Biochemist: The target is ribonuclease P protein subunit p29 from Phlebotominae, possibly just one domain: MSSKHFICQRKGVSLDDAEMLHDLWSQYAEGFLKQHNINEDNVKSRSDLKDIVQKMELIGAKIEIKKAKCSSIVGTRGIIIMDSKNMLTLVNLAGRVIHLPKIDCVFEMSIGNLTLLVFGKFLTMRIADRCVKTYKNVLSHEL

The starting nanobody, numbered sequentially like the target, is: QVQLQESGGGLVQPGGSLRLSCAASGTTVSINLMGWYRQAPGKERELVASIWPTGTPFYAESVEGRFTISRDNVKNTLYLQMNSLKPEDTAMYYCRDFSRGSWGQGTQVTVSS

A model of the two together, with the target as the first chain:
């Protein structure tokens, strides 16, 4: 049986399209971190990191699913193409669309040399009101 | 179903201005990553500008400072204000909804003396 869960429908977004979206997002994300003076030397000590990252755009982010209700999608890597109230939509490395419920997932997101562990349950609102939290065992800081 | 309808193209002299519009239905421009592409004859489509849900814009280097992407959330419409137009800007301009993977039919912009 297919190992692809939460695939609903192709929408004409190819993997090449998603990679272009990721390139745009990467420029945004690096500028965003620079604007807030966030880097690998100070990320653990930033008390304001949660507030800053909660306003961060996710469309275009490249992620790896670390935890999900549907265990068969754990380890899936993809590029976020939609960020709705309750769902993330990704294009995975095979070019397939995956819908990921936010409430039950944890994913890694890499920006340059930083790796952020993001809890989907804190993203169940529109971008302007979001909070992000990281695991204790990754870093002793909130994301 | 998503429908994107561009308008506002035309013939203009170098240094002139045009404002492109993209009326959207079946999608909401304020919550998706939206953008404008262009394609000159015999060339590949290239990204011109995009706008994130927060309103953050990005521009291709060739148009930065001359073009402005914006949107009207009440009219559900995406705009591209094009100033200081050059012959090199001549192309078919397409609206795109990146999140839905949808394209408009295009509107022609021709810049010639």
């Amino acid at each position: 049986m297919s190992s692809k869960h939460f695939i609903c429908q192709r929408k004409g977004v190819s993997l090449d399209d998603a990679e272009m979206l990721h390139d745009l997002w990467s420029q945004y994300a690096e500028g965003f971190l620079k604007q807030h003076n966030i880097n690998e030397d100070n990320v653990k000590s930033r008390s304001d990191l949660k507030d800053i990252v909660q306003k961060m755009e996710l469309i275009g982010a490249k992620i790896e699913i670390k935890k999900a209700k549907c265990s068969s999608i754990v380890g899936t890597r993809g590029i976020i193409i939609m960020d709705s109230k309750n769902m993330l939509t990704l294009v995975n490395l095979a070019g397939r669309v995956i819908h990921l419920p936010k409430i039950d997932c944890v994913f890694e997101m890499s920006i340059g040399n930083l790796t952020l562990l993001v809890f989907g349950k804190f993203l169940t609102m529109r971008i302007a009101d979001r909070c992000v939290k990281t695991y204790k065992n990754v870093l002793s800081h909130e994301l | 179903q998503v429908q994107l309808q561009e308008s506002g193209g035309g013939l203009v002299q170098p240094g002139g201005s045009l404002r492109l519009s993209c009326a959207a239905s079946g999608t909401t421009v304020s919550i998706n990553l939206m953008g404008w592409y262009r394609q000159a004859p015999g060339k590949e489509r290239e990204l011109v500008a995009s706008i994130w849900p927060t309103g953050t814009p990005f521009y291709a280097e060739s148009v930065e400072g001359r073009f402005t992407i914006s949107r009207d959330n009440v009219k559900n419409t995406l705009y591209l204000q094009m100033n200081s137009l050059k012959p090199e800007d001549t192309a078919m301009y397409y609206c795109r909804d990146f999140s839905r993977g949808s394209w408009g039919q295009g509107t022609q912009v021709t810049v010639s003396s």

Structural biologist: Every structure and effect on binding here is a computational prediction rather than a measurement.

Biochemist: Would L33G with F98V hurt how this binder sticks to the target?

Structural biologist: Binder Leu33 and Phe98 both rest against target Leu21, and Leu33 also meets target Ile59. Yes, it's predicted to hurt badly. No reliable binding arrangement emerges, perhaps because shrinking both side chains leaves that hydrophobic patch uncovered.

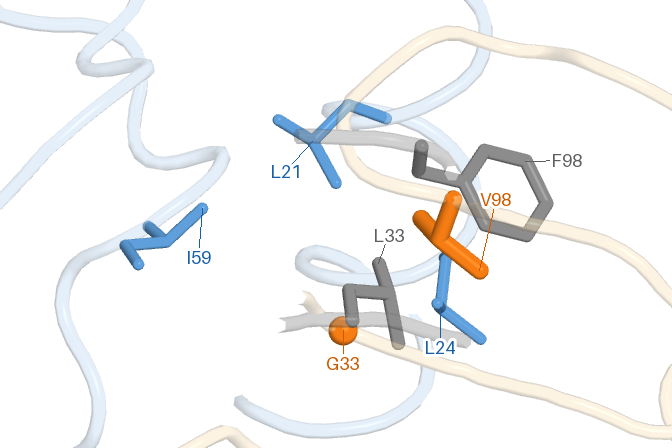
L33G and F98V near target Leu21, Leu24 and Ile59, with old side chains gray, new ones orange and target residues blue. Each close-up shows one of several predicted models, with close polar atoms joined by dashes; only those that persist from model to model count as bonds in the text.

Biochemist: Rate W52V with S99T: helps, hurts, or neutral?

Structural biologist: Binder Trp52 lies against target Leu24 and Glu57, while Ser99 hydrogen-bonds to the target's Ile81 backbone. The pair is predicted to help, and this candidate becomes the running best. Val52 contacts target Glu57 and Ile59, Thr99 grazes target Cys8, and the binder shifts.

Its Tyr37 gains a hydrogen bond to target Asp17, while its Leu47 and Thr56 reach target Met20 and Tyr28, respectively. Binder Thr54 loses its packing and backbone hydrogen bond with target Glu57, and binder Phe58 leaves target Gln27. Removing the bulky tryptophan may allow better seating, though neither substitution is tested alone.

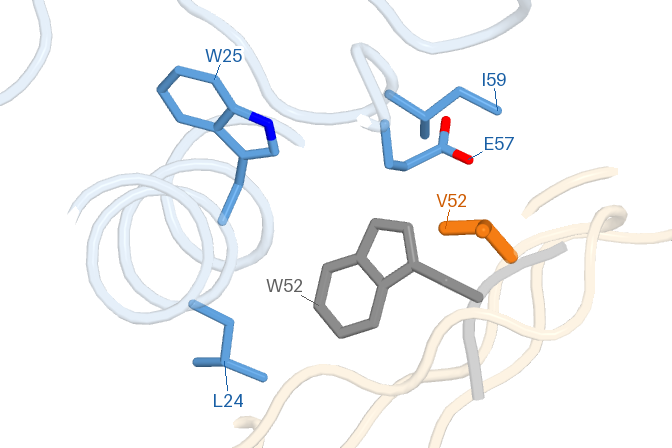
W52V beside target Leu24, Trp25, Glu57 and Ile59.

Biochemist: Is adding V52F and F58N an upgrade or a downgrade?

Structural biologist: Binder Val52 touches target Glu57 and Ile59, and Phe58 now nestles among target Leu21, Leu24, Trp25, Tyr28 and Glu57. A large predicted downgrade. The binder's placement becomes uncertain. Polar asparagine probably suits that largely hydrophobic site poorly, and Phe52 may disturb the new seating.

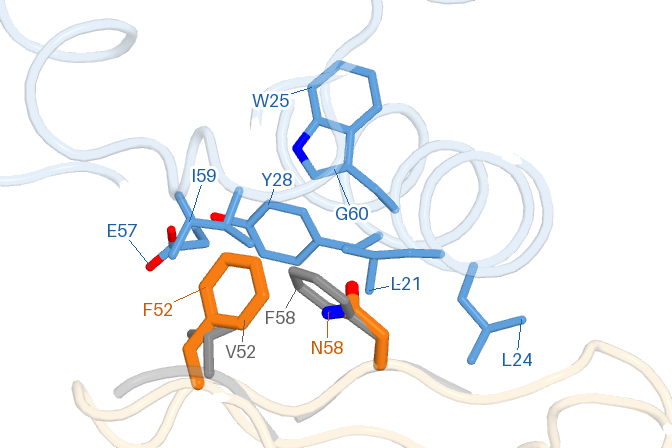
V52F and F58N laid onto the earlier pose, near target Leu21, Trp25, Tyr28 and Ile59.

Biochemist: Does binding get worse or better with P57T and R100L?

Structural biologist: Neither Pro57 nor Arg100 of the binder holds a steady target contact. Better, the prediction says, so both substitutions join the running best. Thr57 still has no steady contact, and Leu100 brushes target Arg10 and Lys11. Binder Glu61 gains a backbone hydrogen bond to target Gln27, while binder Arg96 loses its bond to the target's Gly12 backbone. Removing a positive charge near two basic residues may help, as might freeing the backbone from proline.

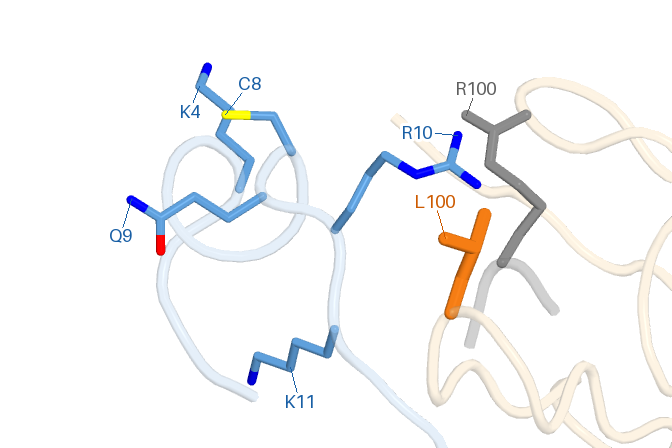
R100L near target Cys8, Arg10 and Lys11.

Biochemist: Would V52Q with R96H hurt?

Structural biologist: Binder Val52 sits against target Glu57 and Ile59, and Arg96 forms a salt bridge with target Asp17. Yes, it's predicted to hurt greatly, leaving no dependable pose. Shorter, mostly uncharged histidine probably cannot keep the bridge, and glutamine may be a poor partner for Ile59.

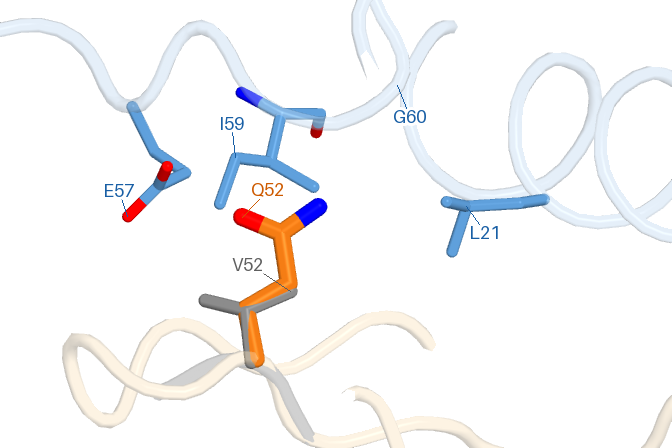
V52Q laid onto the earlier pose, near target Leu21, Glu57 and Ile59.

Biochemist: How do you rate T56H with F98L?

Structural biologist: Binder Thr56 contacts target Tyr28 and Glu57, hydrogen-bonding to the latter, while Phe98 leans on target Asp17. This hurts predicted binding considerably. His56 keeps the Glu57 interactions but loses Tyr28, and Leu98 only skims target Gly12 and Val13. The lost packing plausibly outweighs a new contact between binder Leu47 and target Leu21.

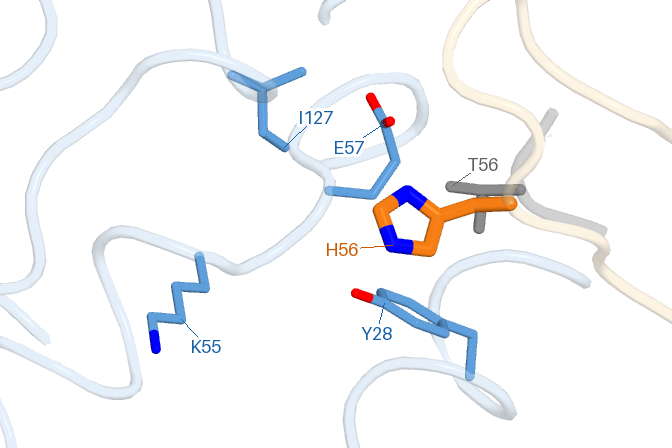
T56H beside target Tyr28 and Glu57.

Biochemist: Y59I with L100E: upgrade or downgrade?

Structural biologist: Binder Tyr59 lightly touches target Leu24 and Gln27, as Leu100 does target Arg10 and Lys11. A predicted downgrade. Ile59 keeps those light contacts, and Glu100 gains a salt bridge with Lys11, so the contacts don't explain the decline.

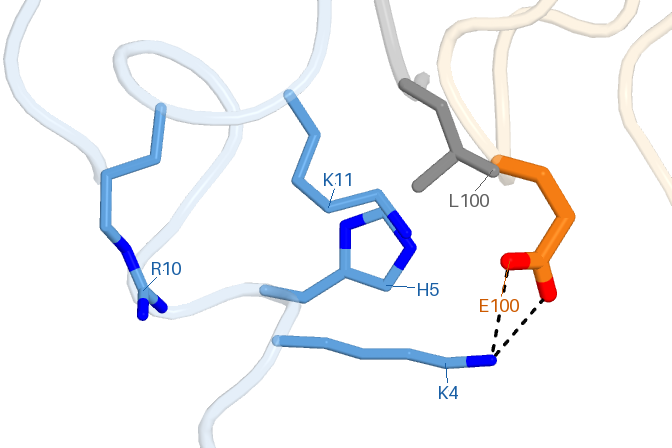
L100E near target Lys4, Arg10 and Lys11.

Biochemist: Is binding worse or better with V52I and L100H?

Structural biologist: Binder Val52 meets target Glu57 and Ile59, while Leu100 just reaches target Arg10 and Lys11. Much worse, by the prediction. No convincing complex forms. Isoleucine's extra carbon might crowd the site, but the starting design accommodates tryptophan there, and His100 could equally be responsible.

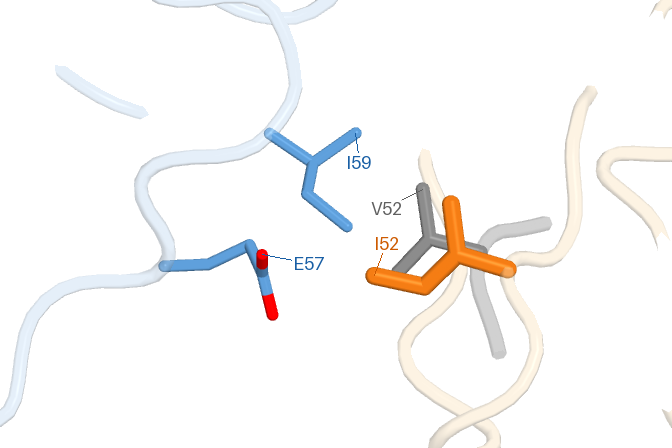
V52I beside target Glu57 and Ile59.

Biochemist: Would S50D with T56S weaken binding?

Structural biologist: Binder Ser50 grazes target Leu21 and Leu24, and Thr56 engages target Tyr28 and Glu57. Yes, a large loss is expected. Asp50 presses against Leu21, while Ser56 loses Tyr28 and the hydrogen bond, scarcely reaching Glu57. Binder Leu47 gains target Leu21, but binder Phe58 loses both Leu21 and target Trp25. A charge against leucine is probably costly, and threonine's methyl group may help position its hydroxyl.

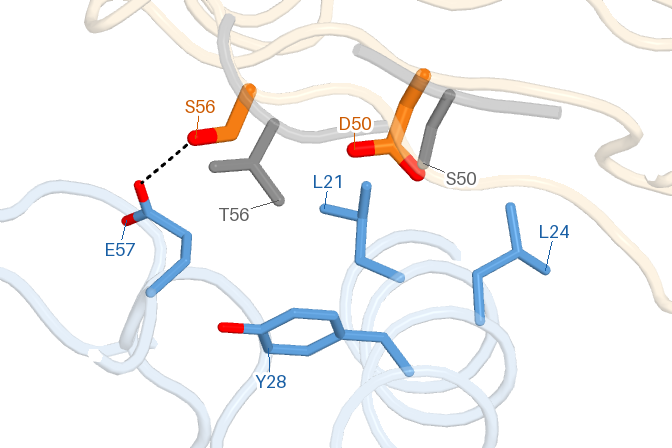
S50D and T56S among target Leu21, Leu24, Tyr28 and Glu57.

Biochemist: Rate S50R with F58I: helps, hurts, or neutral?

Structural biologist: Binder Ser50 sits at the edge of target Leu21 and Leu24, while Phe58 contacts both, plus target Trp25, Tyr28 and Glu57. It hurts severely in the prediction, with no trustworthy placement. Arginine likely brings unwelcome bulk and charge, and isoleucine lacks the ring's broad face.

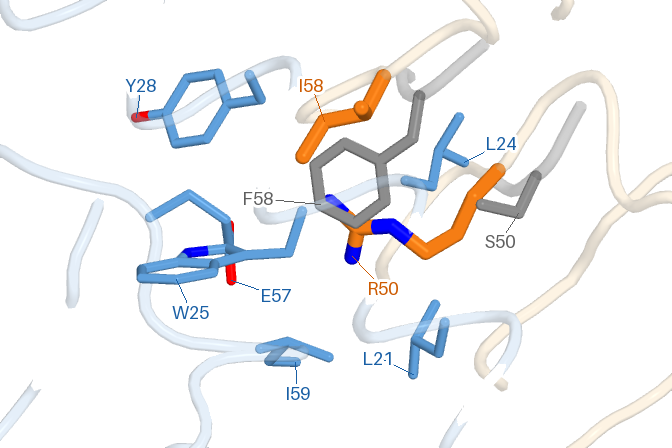
S50R and F58I near target Leu21, Leu24, Trp25 and Tyr28.

Biochemist: Is S50L with F58V an upgrade or a downgrade?

Structural biologist: Again, binder Ser50 skims the two target leucines and Phe58 spans the patch around them. A steep predicted downgrade. The pose is unresolved although both replacements are hydrophobic, suggesting that shape matters as well as greasiness.

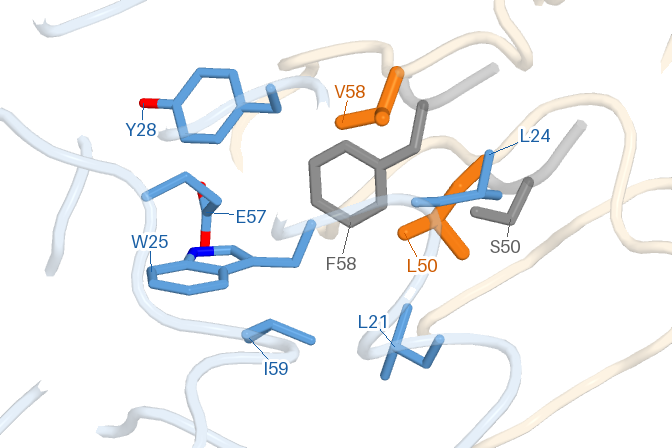
S50L and F58V near target Leu21, Leu24, Trp25 and Tyr28.

Biochemist: Do L33Y and F58Y make binding worse or better?

Structural biologist: Binder Leu33 covers target Leu21 and Ile59, and Phe58 occupies the neighboring site by target Trp25 and Tyr28. Predicted binding is far worse, and the binder finds no clear position. Tyr33 may be too large, or Tyr58's hydroxyl may be awkward to bury.

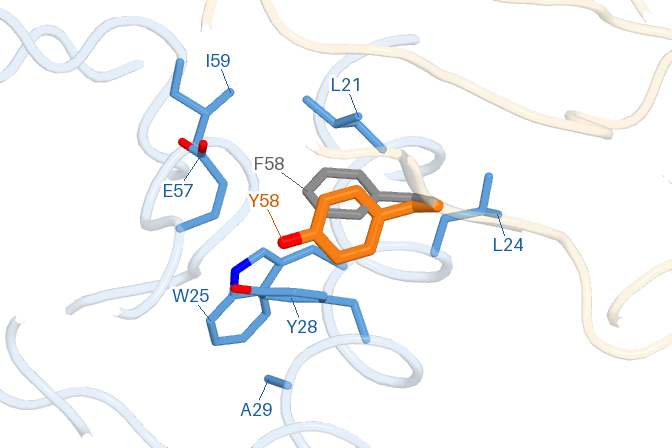
F58Y laid onto the earlier pose, among target Leu24, Trp25, Tyr28 and Glu57.

Biochemist: Would L33M with T54N hurt?

Structural biologist: Binder Leu33 rests on target Leu21 and Ile59, and Thr54 hydrogen-bonds to target Glu57. Yes, it's predicted to hurt a lot. No reliable arrangement remains. Both substitutions roughly preserve polarity, so altered geometry is a plausible cause.

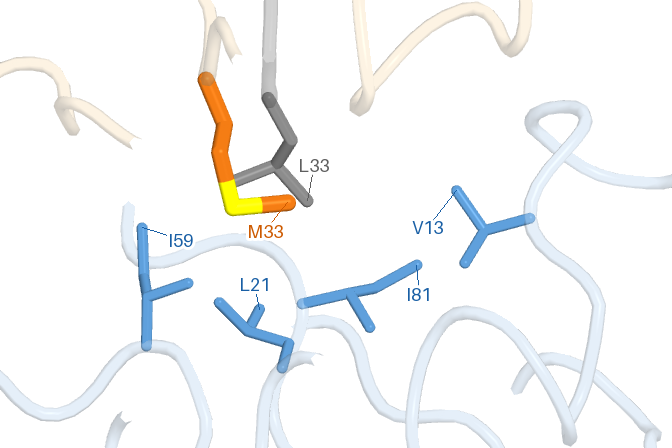
L33M near target Val13, Leu21, Ile59 and Ile81.

Biochemist: What's your rating for R96K with L100M?

Structural biologist: Binder Arg96 pairs with target Asp17, and Leu100 brushes target Arg10 and Lys11. Neutral in the prediction, so the running best stays. Lys96 retains the salt bridge, and Met100 grazes target Gly12. Either positive side chain seems able to serve Asp17.

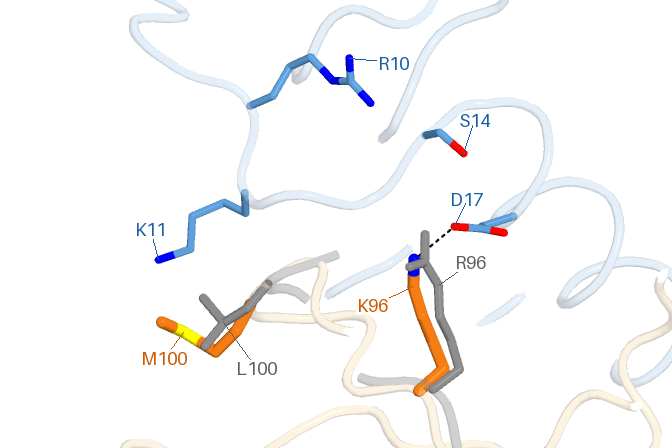
R96K and L100M near target Arg10, Lys11 and Asp17.

Biochemist: F58V with T99I: upgrade or downgrade?

Structural biologist: Binder Phe58 contacts target Leu21, Leu24, Trp25, Tyr28 and Glu57, whereas Thr99 only skirts target Lys11, Gly12 and Val13. A major predicted downgrade, without a credible pose. Losing the ring is the likelier cause, though Ile99 may contribute.

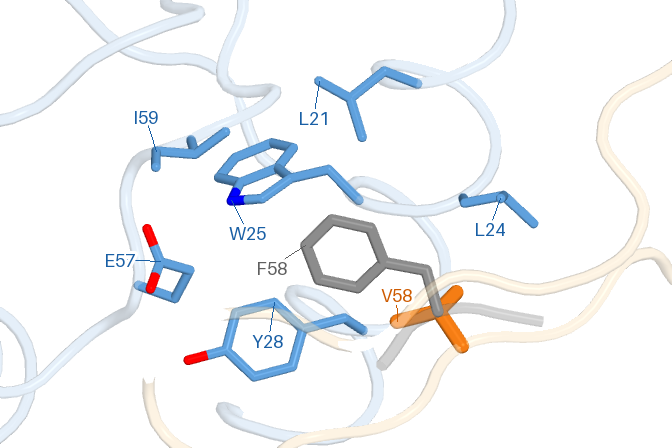
F58V among target Leu21, Leu24, Trp25 and Tyr28.

Biochemist: Which candidate is best overall?

Structural biologist: The one carrying W52V, P57T, S99T and R100L. Its predicted binding is far better than the starting design's, and its interface is modeled with confidence: QVQLQESGGGLVQPGGSLRLSCAASGTTVSINLMGWYRQAPGKERELVASIVPTGTTFYAESVEGRFTISRDNVKNTLYLQMNSLKPEDTAMYYCRDFTLGSWGQGTQVTVSS

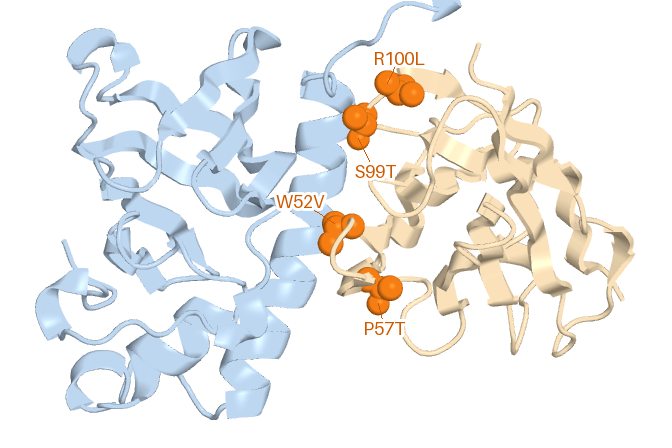
The whole final complex, with the target pale blue, the binder pale orange and side chains that differ from the start as orange spheres.

Biochemist: What does this target want from a binder?

Structural biologist: The predictions favor a closely fitted hydrophobic center: binder Phe58 against target Leu21, Leu24, Trp25 and Tyr28, binder Leu33 and Val52 around target Ile59, and binder Leu47 on target Met20 and Leu24.

Around that center, they favor partners for two acidic residues. Target Glu57 takes hydrogen bonds from binder Thr54 and Thr56. Target Asp17 takes a hydrogen bond from binder Tyr37, packing from Phe98 and a salt bridge from arginine or lysine at 96. Binder Glu61 adds a backbone hydrogen bond to target Gln27, and uncharged leucine or methionine appears acceptable at binder position 100.

They disfavor replacing Phe58, even with tyrosine, reshaping Leu33 or those two threonines, exchanging Val52 for phenylalanine, glutamine or isoleucine, putting charge or bulk at 50, and losing the positive charge at 96. Because the substitutions all come in pairs, each of these single-position lessons remains an inference.